# A minibinder against a winged helix-turn-helix regulator

The target was a winged helix-turn-helix transcriptional regulator from the Terrabacteria group.

Target sequence: MDYGTCAAVCNVLSDATRLKIVDMLSCEEMCACDLLEHLEISQSTLSYHMKALTSCGLVLGEKQGPWMRYHLDTTRFEELARYIGHLSMEKEDCICEAAKRNCADSIKVNEQMEEKK

Starting binder: SITLRDLMREGPSAAAYDRQLDFLMEEEDRYPSAELTAEMNRFASTDDELDRREQRKQQAGGQQQQEQQQAIEALQAEATRQADALADILERAQ

Folding the sequences together gives this model.
């Protein structure tokens, strides 16, 4: 996974309806009918959300006779979580090694702002 | 052939925005771009909220129905602006 791919996947997850769909699919695989029953959205809007989720690889769709069924690719989610975790880690091969002092100063300022009550 | 601007002439309704989204999904398959995808996400989010507000309006009475209608009109204006931006993106891609 790289910056571009991760950004694309995160962009797909930056929608409340798509997050709810993922949460629903974590319980069991579902067809479009099941999803529509719980989401209070149109079929067209669901089709767009499922297109986005399947296109980035978070959800797998399979034709089962005349119907589409969906399930999560949990391996893809684990890959995303590991990549995001790695981005936030202090690393020996830091991308901004030449400006390491400035990066550290920025982190200290942010920590002071976040701890403000 | 039909364009997004042709579909926009139907006026501002949830059904019209759904048809526009269906068209956009086909265009995204033909001309994929990060810019198109990002703007489509914003449009779909507005359409989701329109659907919810319309359902709440149908279930509401009196004052609450008026509040939902005002929110619907604001969202319709936003969806129209988003559809204009999407049309511009598609025209540049072709």
């Amino acid at each position: 996974m790289d910056y571009g791919t991760c950004a694309a996947v995160c962009n797909v997850l930056s929608d409340a309806t798509r997050l709810k769909i993922v949460d629903m699919l974590s319980c069991e695989e579902m067809c479009a009918c099941d999803l529509l029953e719980h989401l209070e959205i149109s079929q067209s809007t669901l089709s767009y959300h499922m297109k986005a989720l399947t296109s980035c690889g978070l959800v797998l769709g399979e034709k089962q006779g005349p119907w589409m069924r969906y399930h999560l690719d949990t391996t893809r989610f684990e890959e995303l979580a590991r990549y995001i975790g790695h981005l936030s880690m202090e690393k020996e091969d830091c991308i901004c090694e030449a400006a390491k002092r400035n990066c550290a100063d920025s982190i200290k300022v942010n920590e002071q702002m976040e701890e403000k009550k | 052939s039909i364009t997004l601007r042709d579909l926009m002439r139907e006026g501002p309704s949830a059904a019209a925005y759904d048809r526009q989204l269906d068209f956009l999904m086909e265009e995204e398959d033909r001309y994929p771009s990060a810019e198109l995808t990002a703007e489509m996400n914003r449009f779909a989010s507005t359409d989701d909220e329109l659907d919810r507000r319309e359902q709440r309006k149908q279930q509401a009475g009196g004052q609450q129905q008026q509040e939902q209608q005002q929110a619907i009109e604001a969202l319709q204006a936003e969806a129209t602006r988003q559809a204009d931006a999407l049309a511009d993106i598609l025209e540049r891609a072709q």

All structures here were modeled, so every effect on binding is a prediction, not a measurement.

## Around the target's Tyr48 and Ser44

The first mutant changed alanine 44 to arginine in the binder's helix 3, where the alanine lay against the target's Tyr48. Compared with the starting design, which served as the template, it was less likely to bind, by the model. No reliable binding arrangement emerged. A long, charged side chain probably fitted poorly where a methyl group had met the aromatic ring.

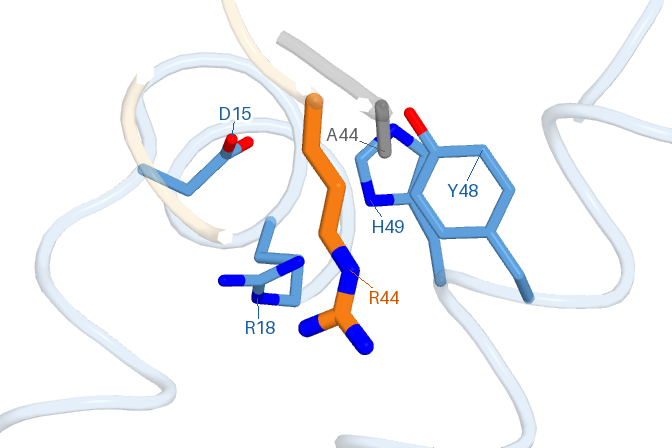
Alanine 44 to arginine near the target's Asp15, Arg18, Tyr48 and His49, with the old side chain gray, the new one orange and target residues blue. The close-ups each come from a single predicted structure, whose polar contacts are dashed; some don't hold up in repeat predictions, and the text doesn't count them.

In helix 2, the binder's Asp18 hydrogen-bonded to the target's Ser42 and rested against Ser44. Changing aspartate 18 to phenylalanine was expected to hurt. The model could not place this mutant with confidence, perhaps because a bulky ring offered the serine hydroxyls no good partner.

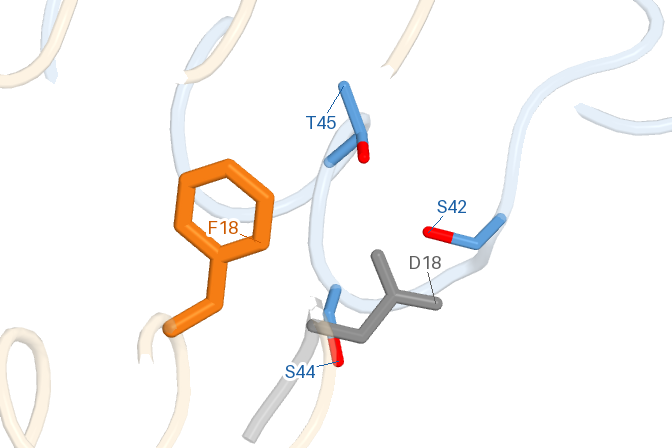
Aspartate 18 to phenylalanine, overlaid on the template's pose, by the target's Ser42, Ser44 and Thr45.

The substitution of alanine 38 to glycine, in helix 3, altered a residue with no consistent target contact. It was predicted to be harmless. Glycine made no steady contact either, although the binder's Asp48 and Asp51 now touched the target's Ile41. Glycine tends to weaken helices, but no cost was apparent here.

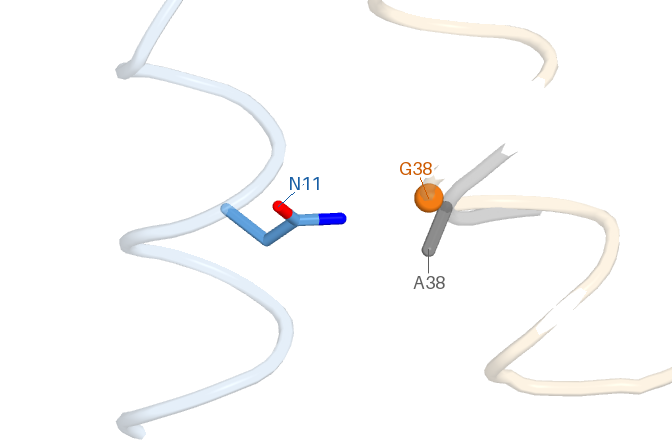
Alanine 38 to glycine, with the target's Asn11.

With the template unchanged, aspartate 18 to glutamine put a longer, neutral group at the contact with the target's Ser42 and Ser44. This was expected to reduce affinity, and the binder's placement became uncertain. Glutamine can form hydrogen bonds, so polarity alone seemed insufficient.

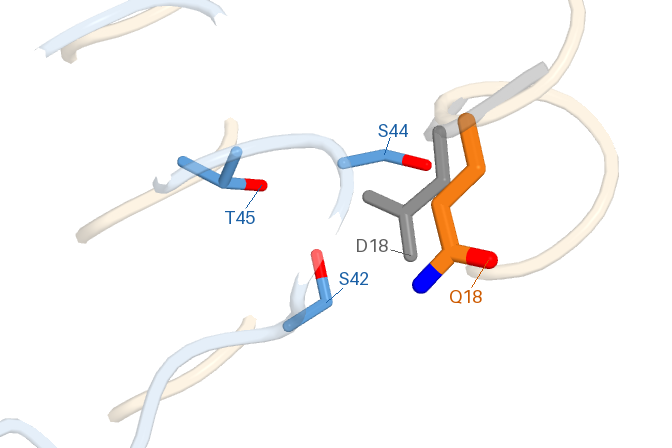
Aspartate 18 to glutamine beside the target's Ser42, Ser44 and Thr45.

The binder's Met25, in helix 2, leaned on the target's Ser47 and Tyr48. Changing methionine 25 to phenylalanine was predicted to destabilize the complex, and no dependable model of it resulted. Both residues are hydrophobic, but a rigid ring may have been unable to follow a surface that the flexible methionine could.

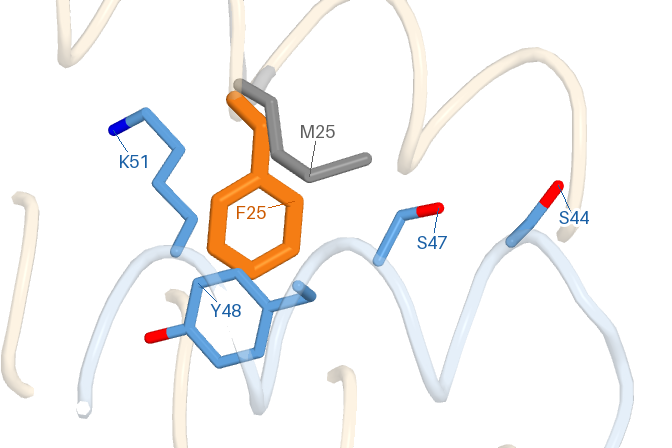
Methionine 25 to phenylalanine, superimposed on the template's pose, with the target's Ser44, Ser47, Tyr48 and Lys51.

From helix 3, the binder's Met40 also touched the target's Tyr48. The methionine 40 to valine mutant was less likely to bind, by the model, which found no convincing way to dock it. Valine was plausibly too short to reach the ring, and its branched shape also suits helices less well.

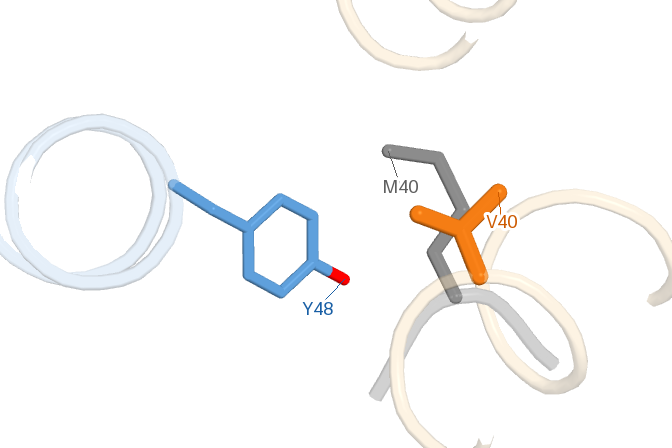
Methionine 40 to valine next to the target's Tyr48.

Aspartate 18 to serine shortened the side chain that met the target's Ser42 and Ser44. The substitution was predicted to be harmful, leaving the binding geometry unresolved. With large, medium and small neutral replacements all faring worse, the site appeared to prefer aspartate's particular combination of reach and charge.

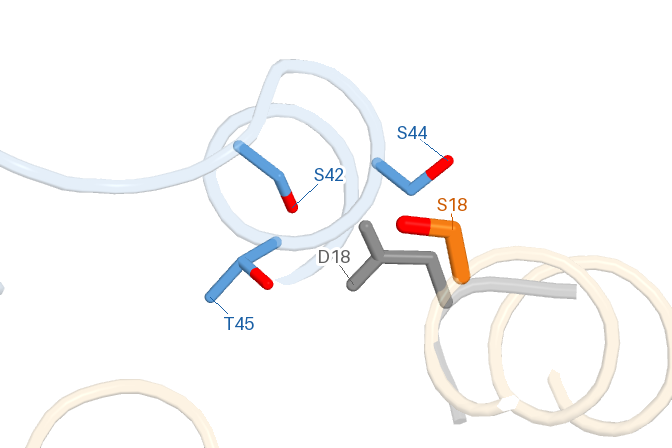
Aspartate 18 to serine alongside the target's Ser42, Ser44 and Thr45.

## The target's Lys51 and the binder's helix 3

Glu28, in the binder's helix 2, formed a salt bridge with the target's Lys51. Reversing its charge, glutamate 28 to lysine, was expected to hurt. The model settled on no trustworthy arrangement, possibly because an attraction had become a repulsion.

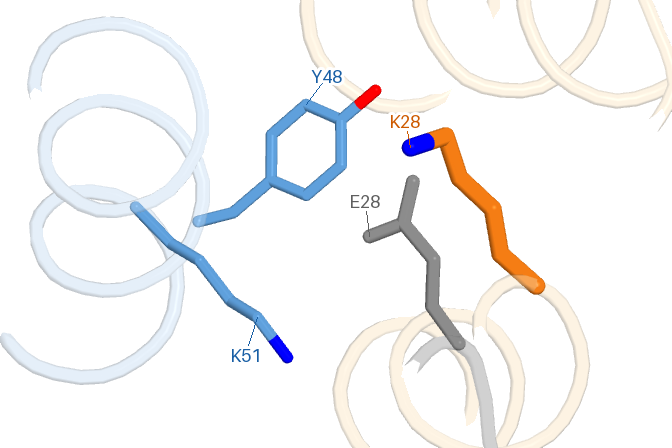
Glutamate 28 to lysine near the target's Tyr48 and Lys51.

Glutamate 28 to leucine replaced the same partner of the target's Lys51 with a hydrocarbon. Affinity was expected to fall, and the complex again could not be modeled reliably. Leucine carries no charge, so repulsion could not be the whole explanation at this position.

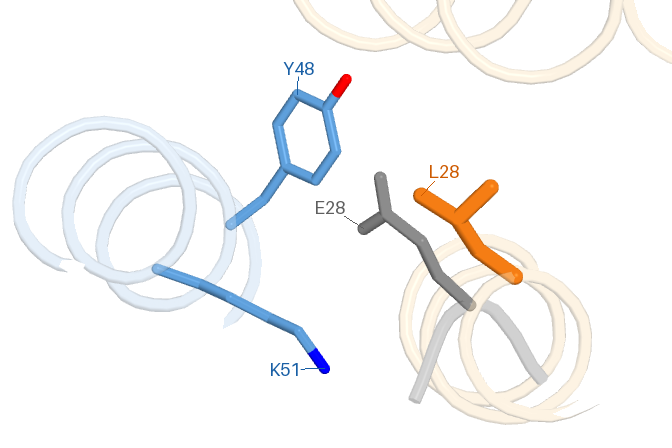
Glutamate 28 to leucine, with the target's Tyr48 and Lys51.

In helix 3, the binder's Arg52 hydrogen-bonded to the target's Thr17. Arginine 52 to lysine was expected to leave affinity about the same. The lysine lost that bond and only brushed the target's Glu40, while the binder's Asp48 and Asp51 touched Ile41. The bond to Thr17 seemed dispensable, at least with the positive charge retained.

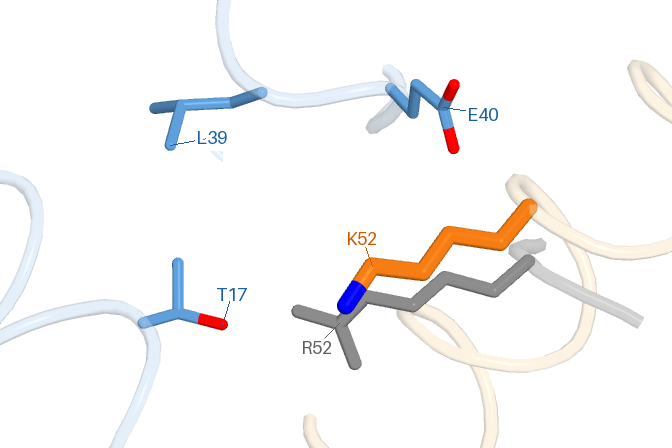
Arginine 52 to lysine among the target's Thr17, Leu39 and Glu40.

Serine 45 to histidine enlarged a helix 3 residue that just grazed the target's Asp15. By the model, this mutant was about as likely to bind as the template. Histidine made similarly faint contact, suggesting a tolerant edge position, and the same Ile41 contacts appeared.

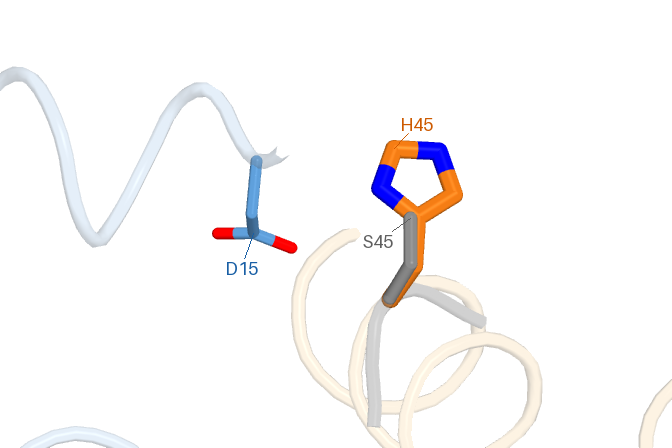
Serine 45 to histidine opposite the target's Asp15.

Another mutant changed glutamate 28 to isoleucine at the salt bridge with the target's Lys51. It was predicted to destabilize the complex and could not be positioned with any certainty. As with leucine, a purely nonpolar side chain seemed a poor neighbor for the lysine's charged tip.

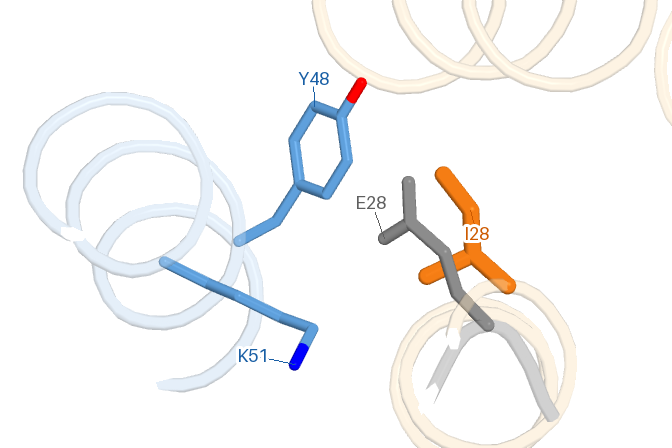
Glutamate 28 to isoleucine by the target's Tyr48 and Lys51.

Alanine 38 to glutamine lengthened a binder side chain that lacked a steady partner. The substitution was expected neither to help nor to hurt, and glutamine found no partner either. The Ile41 contacts recurred. Having accompanied several unrelated neutral substitutions, they probably reflected a small variation in the modeled fit.

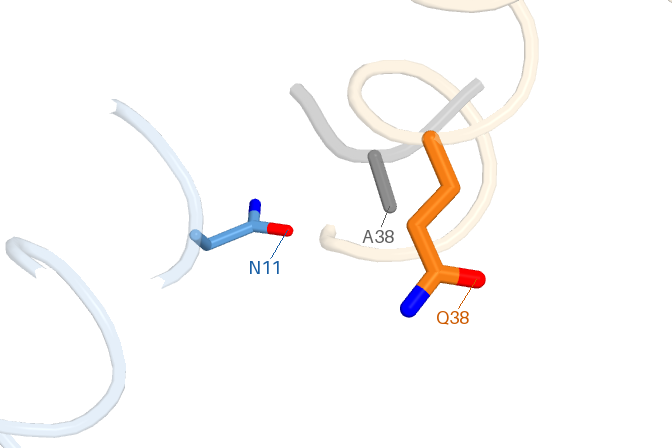
Alanine 38 to glutamine, shown with the target's Asn11.

## The target's Thr45, Lys51 and Ser44

The binder's Asp47, in helix 3, hydrogen-bonded to the target's Thr45. Changing aspartate 47 to leucine was expected to enhance affinity, and this mutant became the template. Leucine touched Thr45 only lightly, while the binder's Asp48 came to rest against the target's His49 and, with Asp51, against Ile41. Leucine favors helices and is easier to withdraw from water than aspartate, which may have outweighed the lost bond.

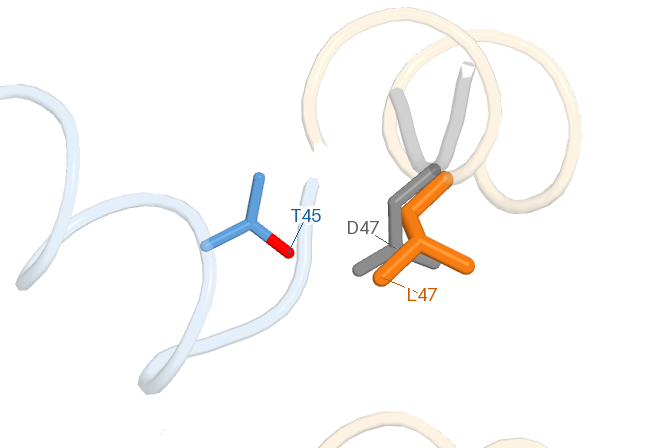
Aspartate 47 to leucine at the target's Thr45.

On the Leu47 template, aspartate 29 to tyrosine altered another helix 2 residue that formed a salt bridge with the target's Lys51. The model judged this mutant less likely to bind, so it was dropped. Tyrosine scarcely reached the lysine. The binder's Glu28 also lost its salt bridge and Asp22 its hydrogen bond to Ser44, although Asp48 gained one to Thr45. Asp29 may therefore have helped hold helix 2 in position.

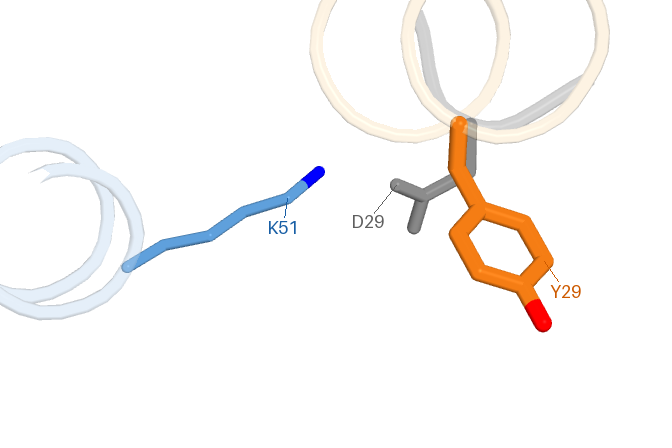
Aspartate 29 to tyrosine facing the target's Lys51.

Aspartate 22 to glutamate lengthened the helix 2 side chain that hydrogen-bonded to the target's Ser44. It was predicted to be helpful and joined Leu47 in the template. Glutamate itself hardly met Ser44, but the binder's Asp18 moved its hydrogen bond there from Ser42. The binder's Asp48 also bonded to Thr45, and Asp51 settled against Ser42. The benefit may have come from this rearrangement or from glutamate's stronger preference for helices.

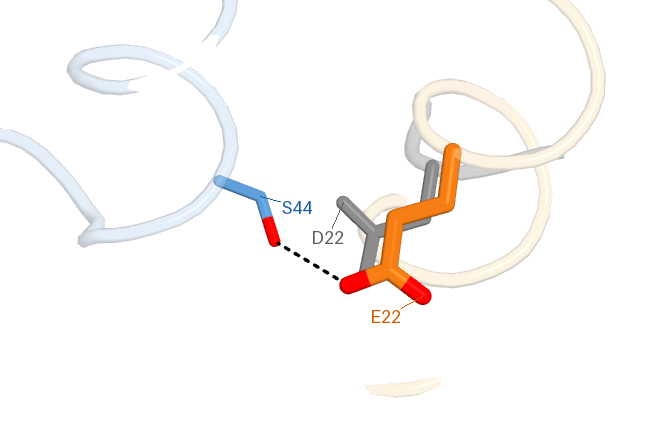
Aspartate 22 to glutamate beside the target's Ser44.

## The target's Glu40–Ser42 loop and Lys51

In this template the binder's Asp51, in helix 3, lay against the target's Ile41 and Ser42 and hydrogen-bonded to Ser42, including its backbone. Aspartate 51 to histidine was predicted to stabilize the complex greatly and was carried forward. The ring lay along Glu40, Ile41 and Ser42 without those hydrogen bonds. The binder's Asp48 lost a bond to Thr17, and its Gln55 no longer touched Glu40. Broader coverage of the loop, and removal of a negative charge near Glu40, probably more than repaid these losses.

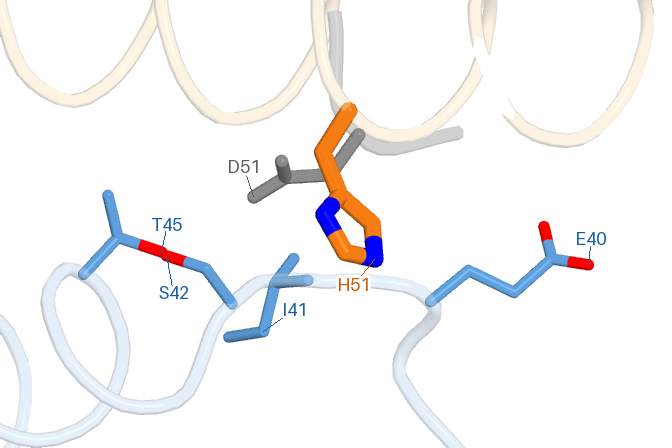
Histidine replacing aspartate 51, with the target's Glu40, Ile41, Ser42 and Thr45.

Glutamate 28 to histidine then changed the binder residue still bridging to the target's Lys51. Little change in affinity was expected, and the template was kept. Histidine made no lasting contact, and the backbone hydrogen bond between the binder's Met25 and Lys51 disappeared. The salt bridge was thus apparently not essential here. Either polar histidine was more acceptable than the earlier replacements, or the improved template could better absorb the loss.

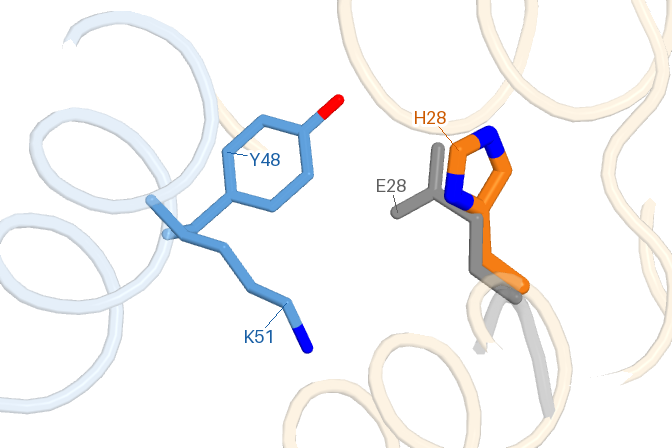
Glutamate 28 to histidine near the target's Tyr48 and Lys51.

## The interface as a whole

The best design combined aspartate 22 to glutamate, aspartate 47 to leucine and aspartate 51 to histidine. By the model, it was far more likely to bind than the starting design, and its interface was predicted with confidence.

Final binder: SITLRDLMREGPSAAAYDRQLEFLMEEEDRYPSAELTAEMNRFASTLDELHRREQRKQQAGGQQQQEQQQAIEALQAEATRQADALADILERAQ

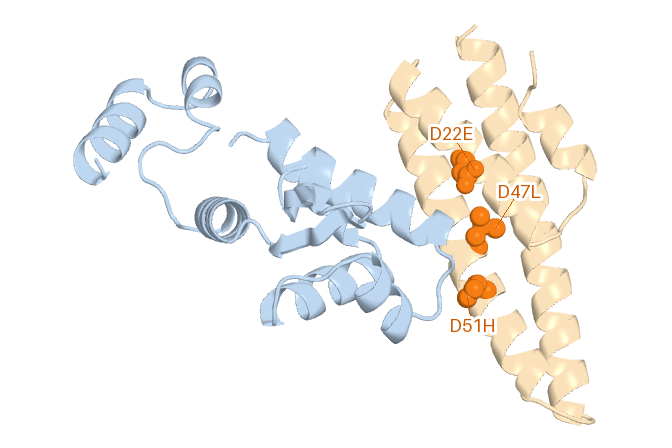
The final complex, with the target pale blue, the binder pale orange and the substituted side chains as orange spheres.

The predictions favored a close nonpolar fit around the target's Tyr48, supplied by the binder's Leu21, Met25, Met40 and Ala44. Within that group, they disfavored phenylalanine at 25, valine at 40 and arginine at 44. The binder's Asn41 and Asp48 added hydrogen bonds but were never varied.

Among the binder's acidic positions, the predictions favored aspartate at 18 by the target's serines, glutamate at 22, and aspartate at 29 opposite Lys51. Position 28 suited glutamate and tolerated histidine in the improved template, whereas lysine and aliphatic residues were predicted to hurt the starting design. Positions 38, 45 and 52 accepted the substitutions tried.

Along the binder's helix 3, the predictions preferred packing to certain aspartate hydrogen bonds: leucine at 47 against the target's Thr45 and, above all, histidine at 51 across the Glu40–Ser42 loop.